Interviewer: What chemical problem does this site pose?

Designer: The target, a cytosolic protein from Bacillaceae, presents greasy helix and loop side chains interspersed with amides and acids. A binder must cover the hydrocarbon without leaving those polar groups stranded from water and partners. All structures and binding outcomes here are computed, not measured.

Interviewer: The target sequence is: MEQFSNEKPVSGLNDLAQLELAVEASQKMTGSSTMSMDPESLSQAQKSIEDARSHLEQVKLTGVDQVFLENQKKLLDQCQHQLNEAKK

The starting minibinder, 90 residues long, is: SPPYPLRGLPAEEQAAELERQLNEILRFLREDADSLSPEIRQQFITAAQEQLADIEAAKAIPSPAEKKAALDFVERVLYFLPRALRAALQ

Backbone model:
């Protein structure tokens, strides 16, 4: 079932909050895993980034608050870059 | 400043301030939001009431860490709710 309209301005507020929490978790896990270099921690950090990107894509389908969404995408791109650099 | 200023407060103080802010939003919606359609106004009222219910549920959580996490989440939602309301009023 797809959402059809920006006429429901409160739909997705919890999804936005969940996205922000997931991105925050990705930042924490990326920072911790790149300090420890523990393979399981690095794998969990990568998974957390993927989960946060899924939340981002779901929220983008609702069409809410594009500036906030772009910022969250930039934060995830930064996490991914940091994780990639740590593996070199 | 941090986007979630109440996160550093004890849970009881955080809950009280979140309730105050939600009740202020509800008062506005009930008394001063005639520019919104009744359907949109009710959506905002329902969303605010749901957050108040979540605060009450959080107060009953025995674990201090889980209680704080639940209140922190309400604060995250309350970052977006007034912004959505302001956008709807414009």
């Amino acid at each position: 079932m797809e959402q059809f309209s920006n006429e429901k301005p409160v739909s997705g507020l919890n999804d936005l909050a969940q996205l922000e929490l997931a991105v925050e978790a990705s930042q924490k896990m990326t920072g911790s895993s790149t300090m420890s270099m523990d393979p399981e921690s690095l794998s969990q950090a990568q998974k957390s980034i993927e989960d946060a990107r899924s939340h981002l894509e779901q929220v983008k389908l609702t069409g809410v608050d594009q500036v906030f969404l772009e910022n969250q995408k930039k934060l995830l791109d930064q996490c991914q870059h940091q994780l990639n650099e740590a593996k070199k | 400043s941090p986007p979630y200023p109440l996160r550093g407060l004890p849970a009881e103080e955080q809950a009280a301030e979140l309730e105050r802010q939600l009740n202020e939003i509800l008062r506005f919606l009930r008394e001063d939001a005639d520019s919104l359609s009744p359907e949109i106004r009710q959506q905002f009222i329902t969303a605010a009431q749901e957050q108040l219910a979540d605060i009450e549920a959080a107060k009953a959580i025995p674990s201090p860490a889980e209680k704080k996490a639940a209140l922190d989440f309400v604060e995250r939602v309350l970052y977006f709710l007034p912004r959505a309301l302001r956008a709807a009023l414009q």

How do they meet?

Designer: The binder's second helix lays Ile40, Phe44 and Ala47 against the target loop around Pro9 and Val10. Its third helix sets Phe73, Val77, Phe80 and Leu81 along the helical surface, while its Arg7 and Arg76 pair with target glutamates.

Interviewer: Suppose the first round gives the binder lysine in place of Ala47, lysine in place of Arg86 and arginine in place of Ala87. Would it become a poorer binder?

Designer: No, a better one is predicted, and it becomes the running best. Ala47 touches only target Val10; lysine also reaches Leu13 and hydrogen-bonds to Asn14. Arg87 adds a salt bridge to target Asp65, while position 86 stays unengaged. Either new interaction could explain the gain.

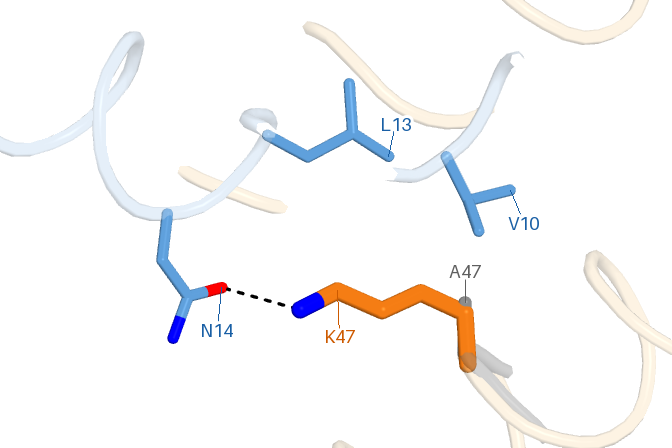
Lysine in place of Ala47 beside target Val10, Leu13 and Asn14, with the old side chain gray, the new orange and target residues blue. Throughout, dashed lines are the polar contacts of just the one model drawn; the text goes by what most predictions agree on, which may be fewer bonds.

Interviewer: Describe the effect of leucine in place of Lys47, proline in place of Val77 and isoleucine in place of Leu81.

Designer: Decline, predicted to be large, with no reliable docking. Leucine cannot hydrogen-bond to target Asn14, and proline probably disrupts the third helix where Val77 and Leu81 meet target Asn14 and Leu13.

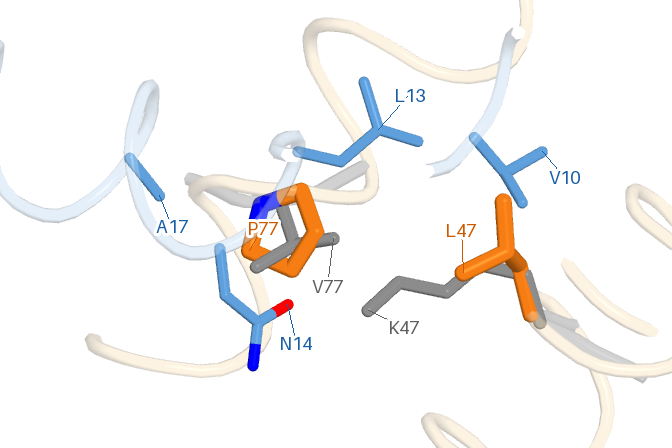
Leucine in place of Lys47 and proline in place of Val77, overlaid on the earlier pose near target Val10, Leu13 and Asn14.

Interviewer: What happens to affinity with glutamate in place of Gln21, threonine in place of Gln51 and arginine in place of Lys67?

Designer: Predicted affinity holds about steady, so the running best stays. Only Gln51 grazes the target, at Asn14, and threonine gives that up. Binder Arg83 gains a salt bridge to target Asp65 without evident net benefit.

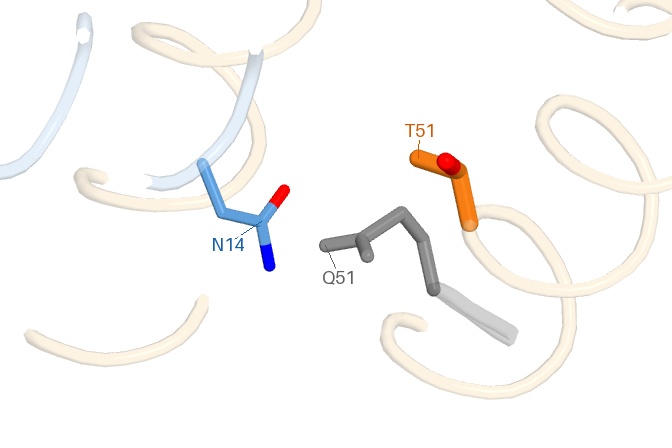
Threonine in place of Gln51, near target Asn14.

Interviewer: Should I expect a boost from glutamate in place of Gln21, alanine in place of Thr46 and asparagine in place of Gln90?

Designer: No, expect little change. These positions, in the first helix, second helix and tail, have no lasting target contact before or after. The mutations are not kept.

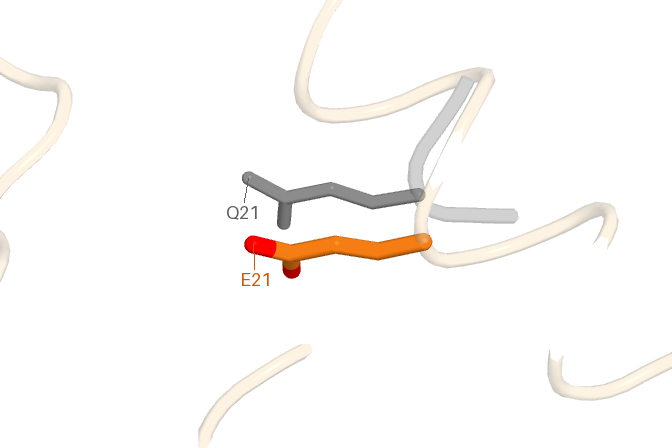
Glutamate in place of Gln21, with no target residue close enough to draw.

Interviewer: Evaluate tryptophan in place of Phe44, glutamine in place of Lys47 and tyrosine in place of Phe73 against the running best.

Designer: The variant is predicted to underperform badly. Tyr73 hydrogen-bonds to target Asn14 and Gln18, but position 44 loses target Val10, and position 47 loses target Leu13 and Asn14. The new bonds apparently cannot offset the losses along the second helix.

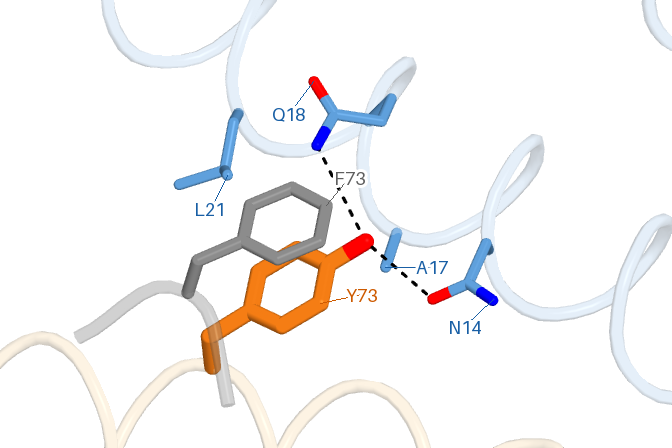
Tyrosine in place of Phe73, beside target Asn14, Ala17, Gln18 and Leu21.

Interviewer: Suppose we have tyrosine in place of Phe44, arginine in place of Lys47 and glycine in place of Ala84. A poorer binder?

Designer: Yes, a far poorer one in prediction, with no dependable placement. A hydroxyl may suit target Pro9 and Val10 poorly, arginine may not fit lysine's niche, and glycine could loosen the third helix.

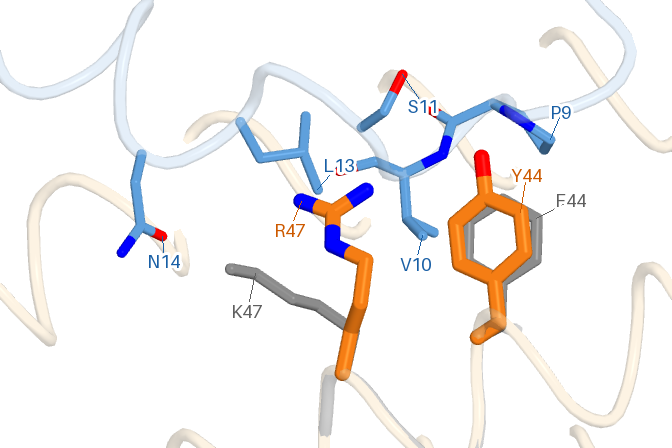
Arginine in place of Lys47 and tyrosine in place of Phe44, overlaid on the earlier pose near target Pro9, Val10 and Asn14.

Interviewer: Give me a verdict on histidine in place of Phe44, histidine in place of Gln51 and tyrosine in place of Phe80.

Designer: Decline, and a steep one as modelled. The complex is too uncertain to read, but both phenylalanines normally cover hydrocarbon, Phe80 lying against target Leu16, Ala17 and Phe68. More polar rings plausibly cost more to bury.

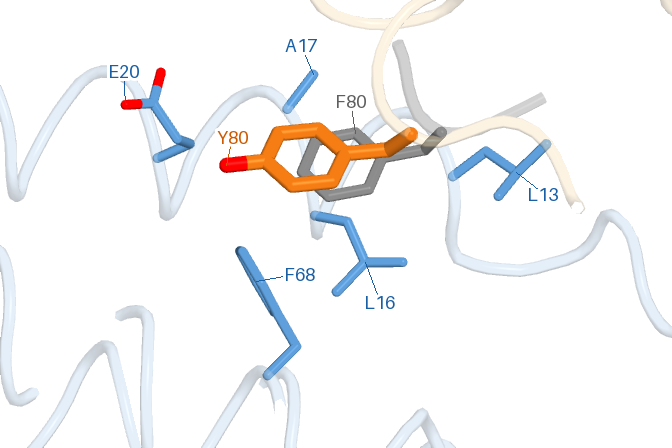
Tyrosine in place of Phe80, overlaid on the earlier pose near target Leu16, Ala17 and Phe68.

Interviewer: What happens to affinity with glutamate in place of Phe44, serine in place of Lys47 and leucine in place of Phe73?

Designer: Computed affinity falls sharply, and the binder sits differently. Positions 44 and 47 let go of target Val10, and position 73 moves from around target Ala17 to Glu24 and Ala25. An acid and a short serine probably cannot hold the greasy loop.

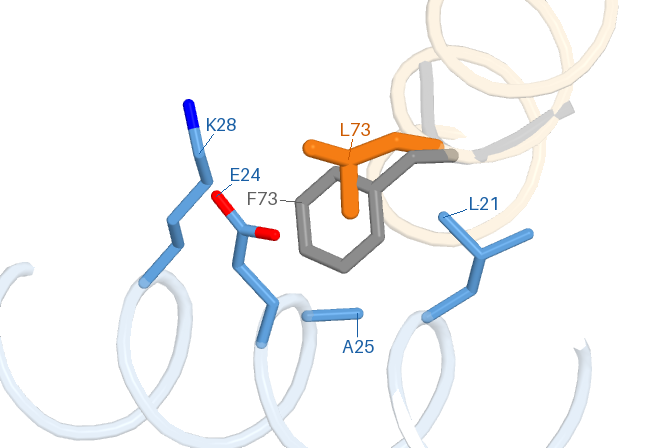
Leucine in place of Phe73 near target Glu24 and Ala25, with the old binder overlaid on the new pose.

Interviewer: Should tyrosine in place of Phe44, tryptophan in place of Phe73 and lysine in place of Arg87 boost binding?

Designer: No, expect a large decline, with no trustworthy arrangement. Lysine keeps the charge that suits target Asp65, so the enlarged aromatics are tempting suspects, but this round cannot separate the three.

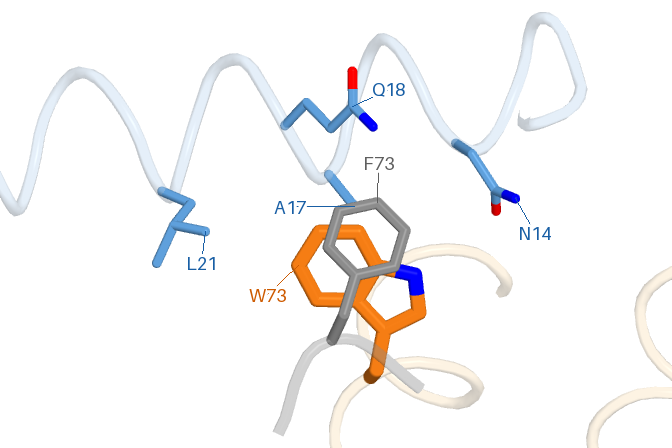
Tryptophan in place of Phe73, beside target Asn14, Ala17, Gln18 and Leu21.

Interviewer: How do you rate arginine in place of Gln43, valine in place of Phe73 and glutamine in place of Arg76?

Designer: Far below the running best in prediction, with the docking unresolved. Gln43 normally hydrogen-bonds to the backbone of target Glu7, and Arg76 pairs with target Glu20 and Glu24. Glutamine cannot supply that charge, and valine probably covers less of the target helix than phenylalanine.

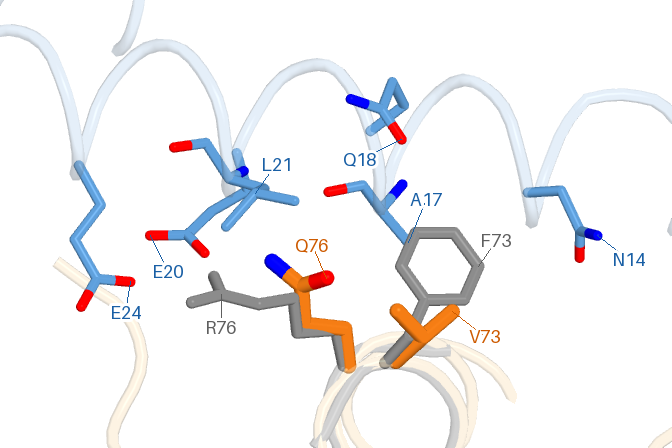
Glutamine in place of Arg76 and valine in place of Phe73, overlaid on the earlier pose near target Ala17, Glu20 and Glu24.

Interviewer: Suppose it carries lysine in place of Pro2, asparagine in place of Arg76 and leucine in place of Val77. Would it bind more poorly?

Designer: Yes, much more poorly by prediction, and no clear binding mode emerges. Short, neutral asparagine cannot form salt bridges with the target glutamates, and leucine may crowd target Asn14. Pro2's packing against target Glu20 is also at risk.

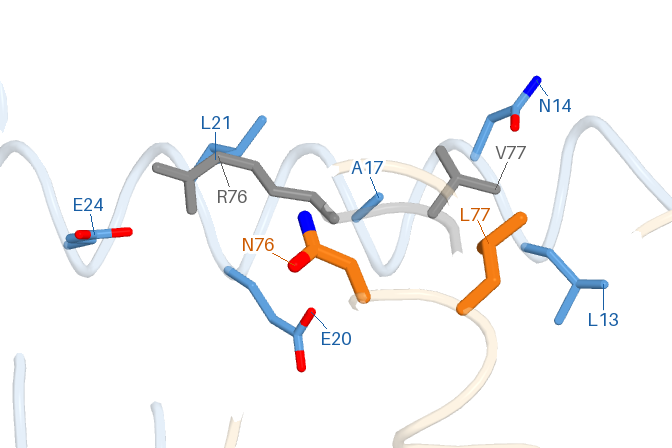
Asparagine in place of Arg76 and leucine in place of Val77, near target Asn14, Glu20 and Glu24.

Interviewer: Sum up asparagine in place of Ser1, leucine in place of Tyr4 and leucine in place of Phe80.

Designer: Decline, computed to be severe, without a credible complex. In the binder's opening loop, leucine lacks the hydroxyl Tyr4 offers target Glu20. At position 80, it may underfill the space beside target Leu16 and Phe68.

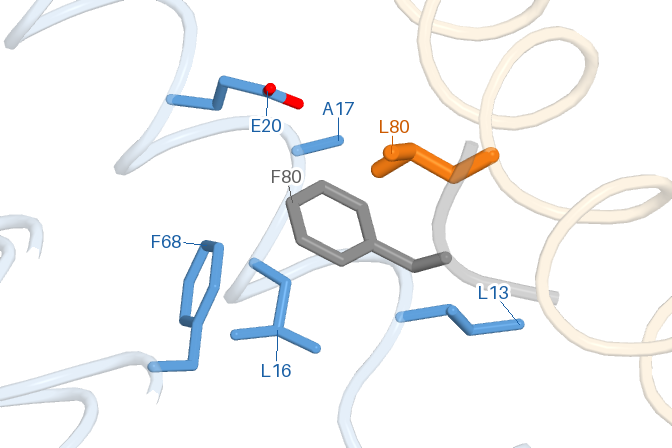
Leucine in place of Phe80, beside target Leu16, Ala17, Glu20 and Phe68.

Interviewer: What happens to affinity with serine in place of Arg7, methionine in place of Phe80 and serine in place of Arg87?

Designer: Predicted affinity falls a long way. The serines lose salt bridges to target Glu24 and Asp65. Met80 keeps target Leu16 but trades Ala17, Glu20 and Phe68 for the target's Phe4. Lost charge pairing and shifted packing may both contribute.

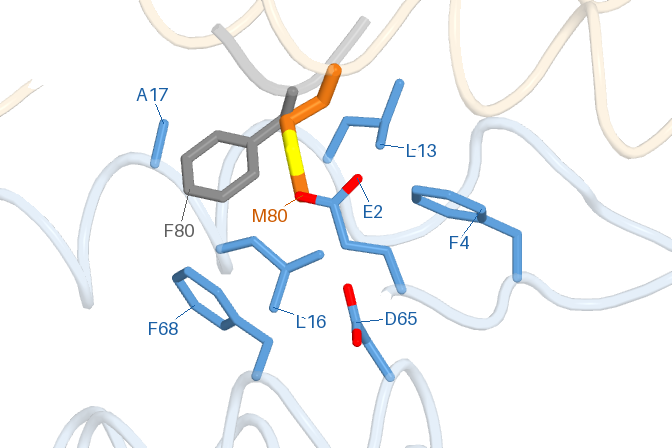
Methionine in place of Phe80, near target Phe4, Leu16 and Phe68.

Interviewer: Should I expect a boost from lysine in place of Ile40, asparagine in place of Gln43 and alanine in place of Lys47?

Designer: No, expect a decline. Position 40 leaves target Glu7 and Pro9 for Asn6, the shorter Asn43 misses the backbone hydrogen bond, and Ala47 retains only target Val10. Together these probably loosen the second helix's grip.

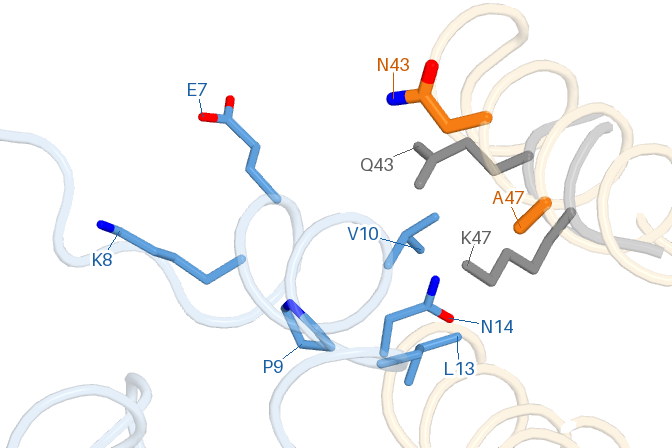
Alanine in place of Lys47 and asparagine in place of Gln43, near target Glu7, Val10 and Asn14.

Interviewer: Evaluate alanine in place of Thr46, threonine in place of Gln51 and arginine in place of Pro82.

Designer: This variant is predicted to outperform the running best, and replaces it. None of the new residues holds a target contact, yet binder Arg83 now pairs with target Asp65, Arg87 packs against that same acid, and Ala84 settles onto target Leu13. Removing proline may regularize the third helix. That is an inference: the other two mutations appear in earlier neutral rounds, but with different companions.

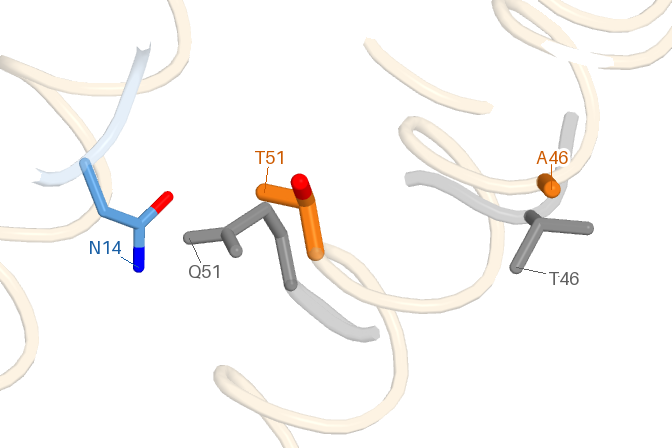
Threonine in place of Gln51 and alanine in place of Thr46, with target Asn14.

Interviewer: Suppose we add phenylalanine in place of Arg7, tyrosine in place of Phe73 and methionine in place of Phe80. A poorer binder?

Designer: No, it is modelled as about equally good, and is not carried forward. Position 7 gives up only a glancing touch on target Glu24, and Tyr73 adds hydrogen bonding to target Asn14. Met80 loses target Ala17 and Glu20 but keeps Leu16 and Phe68 and gains Leu13. The earlier declines involving Tyr73 or Met80 therefore probably depend on context.

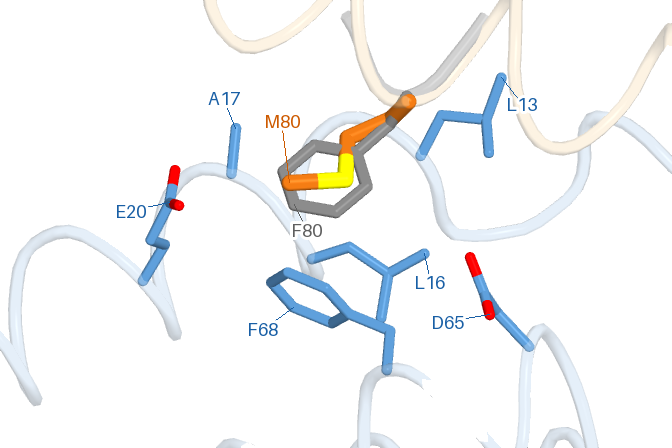
Methionine in place of Phe80, beside target Leu13, Leu16 and Phe68.

Interviewer: What follows from glutamate in place of Lys47, tyrosine in place of Arg76 and tyrosine in place of Arg87?

Designer: Decline, predicted to be drastic, with no convincing placement. Tyrosines cannot replace the salt bridges to target Glu20, Glu24 and Asp65, and glutamate brings negative charge toward an already acidic site, which probably compounds the loss.

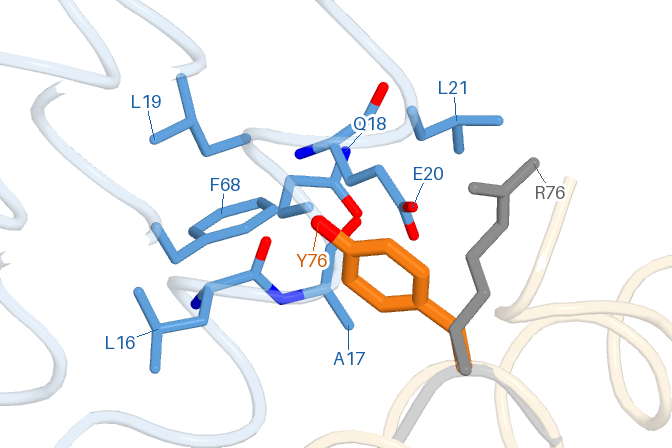
Tyrosine in place of Arg76, overlaid on the earlier pose near target Ala17, Glu20 and Leu21.

Interviewer: What happens to affinity with glutamate in place of Asp34, glutamate in place of Ile40 and lysine in place of Arg76?

Designer: Modelled affinity falls. Lys76 preserves arginine's contacts, and loop position 34 stays unengaged. Glu40 only skims target Pro9, where isoleucine packs, and binder Gln43 loses its bond to target Glu7. Position 40 is the likeliest cause, though it is not isolated.

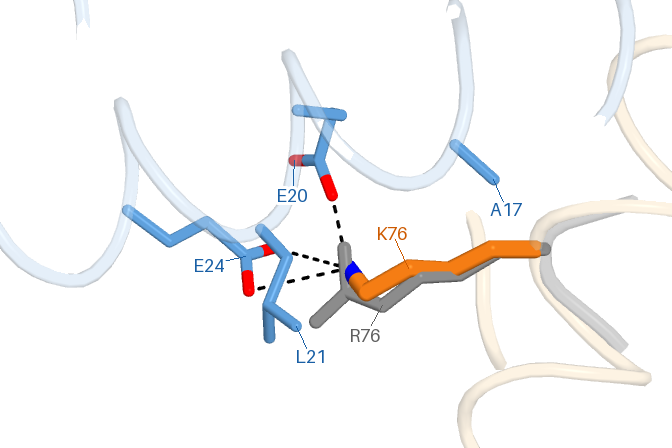
Lysine in place of Arg76, beside target Ala17, Glu20, Leu21 and Glu24.

Interviewer: Which design is best overall?

Designer: The one from round fifteen, predicted to be far better than the start, with a confidently modelled interface. It carries Lys47, Lys86 and Arg87 from round one, plus Ala46, Thr51 and Arg82.

Its sequence is: SPPYPLRGLPAEEQAAELERQLNEILRFLREDADSLSPEIRQQFIAKAQETLADIEAAKAIPSPAEKKAALDFVERVLYFLRRALKRALQ

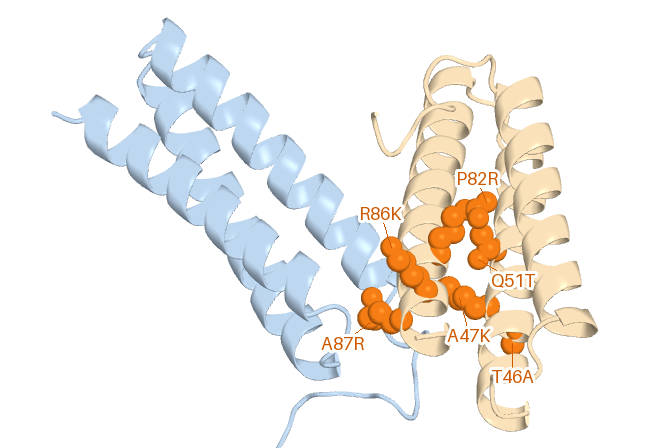
The whole final complex, with the target pale blue, the binder pale orange and side chains that differ from the start as orange spheres.

Interviewer: What does this target want from a binder?

Designer: The predictions favor a hydrophobic core edged with positive charge, though the mutations come in groups, so individual roles are inferred. Against the target loop, they favor nonpolar Ile40 and Phe44, with Gln43 long enough to reach the backbone. Lys47 offers hydrocarbon to target Val10 and Leu13, and a donor to Asn14.

On the binder's third helix, Phe73, Val77, Phe80, Leu81 and Ala84 supply the packing, with tyrosine at 73 and methionine at 80 tolerated in one setting. Position 76 suits a long cation facing target Glu20 and Glu24, and arginines at 83 and 87 suit target Asp65. The predictions argue against removing the charges at 76 and 87, making positions 40 and 44 polar, or putting proline or glycine into that helix.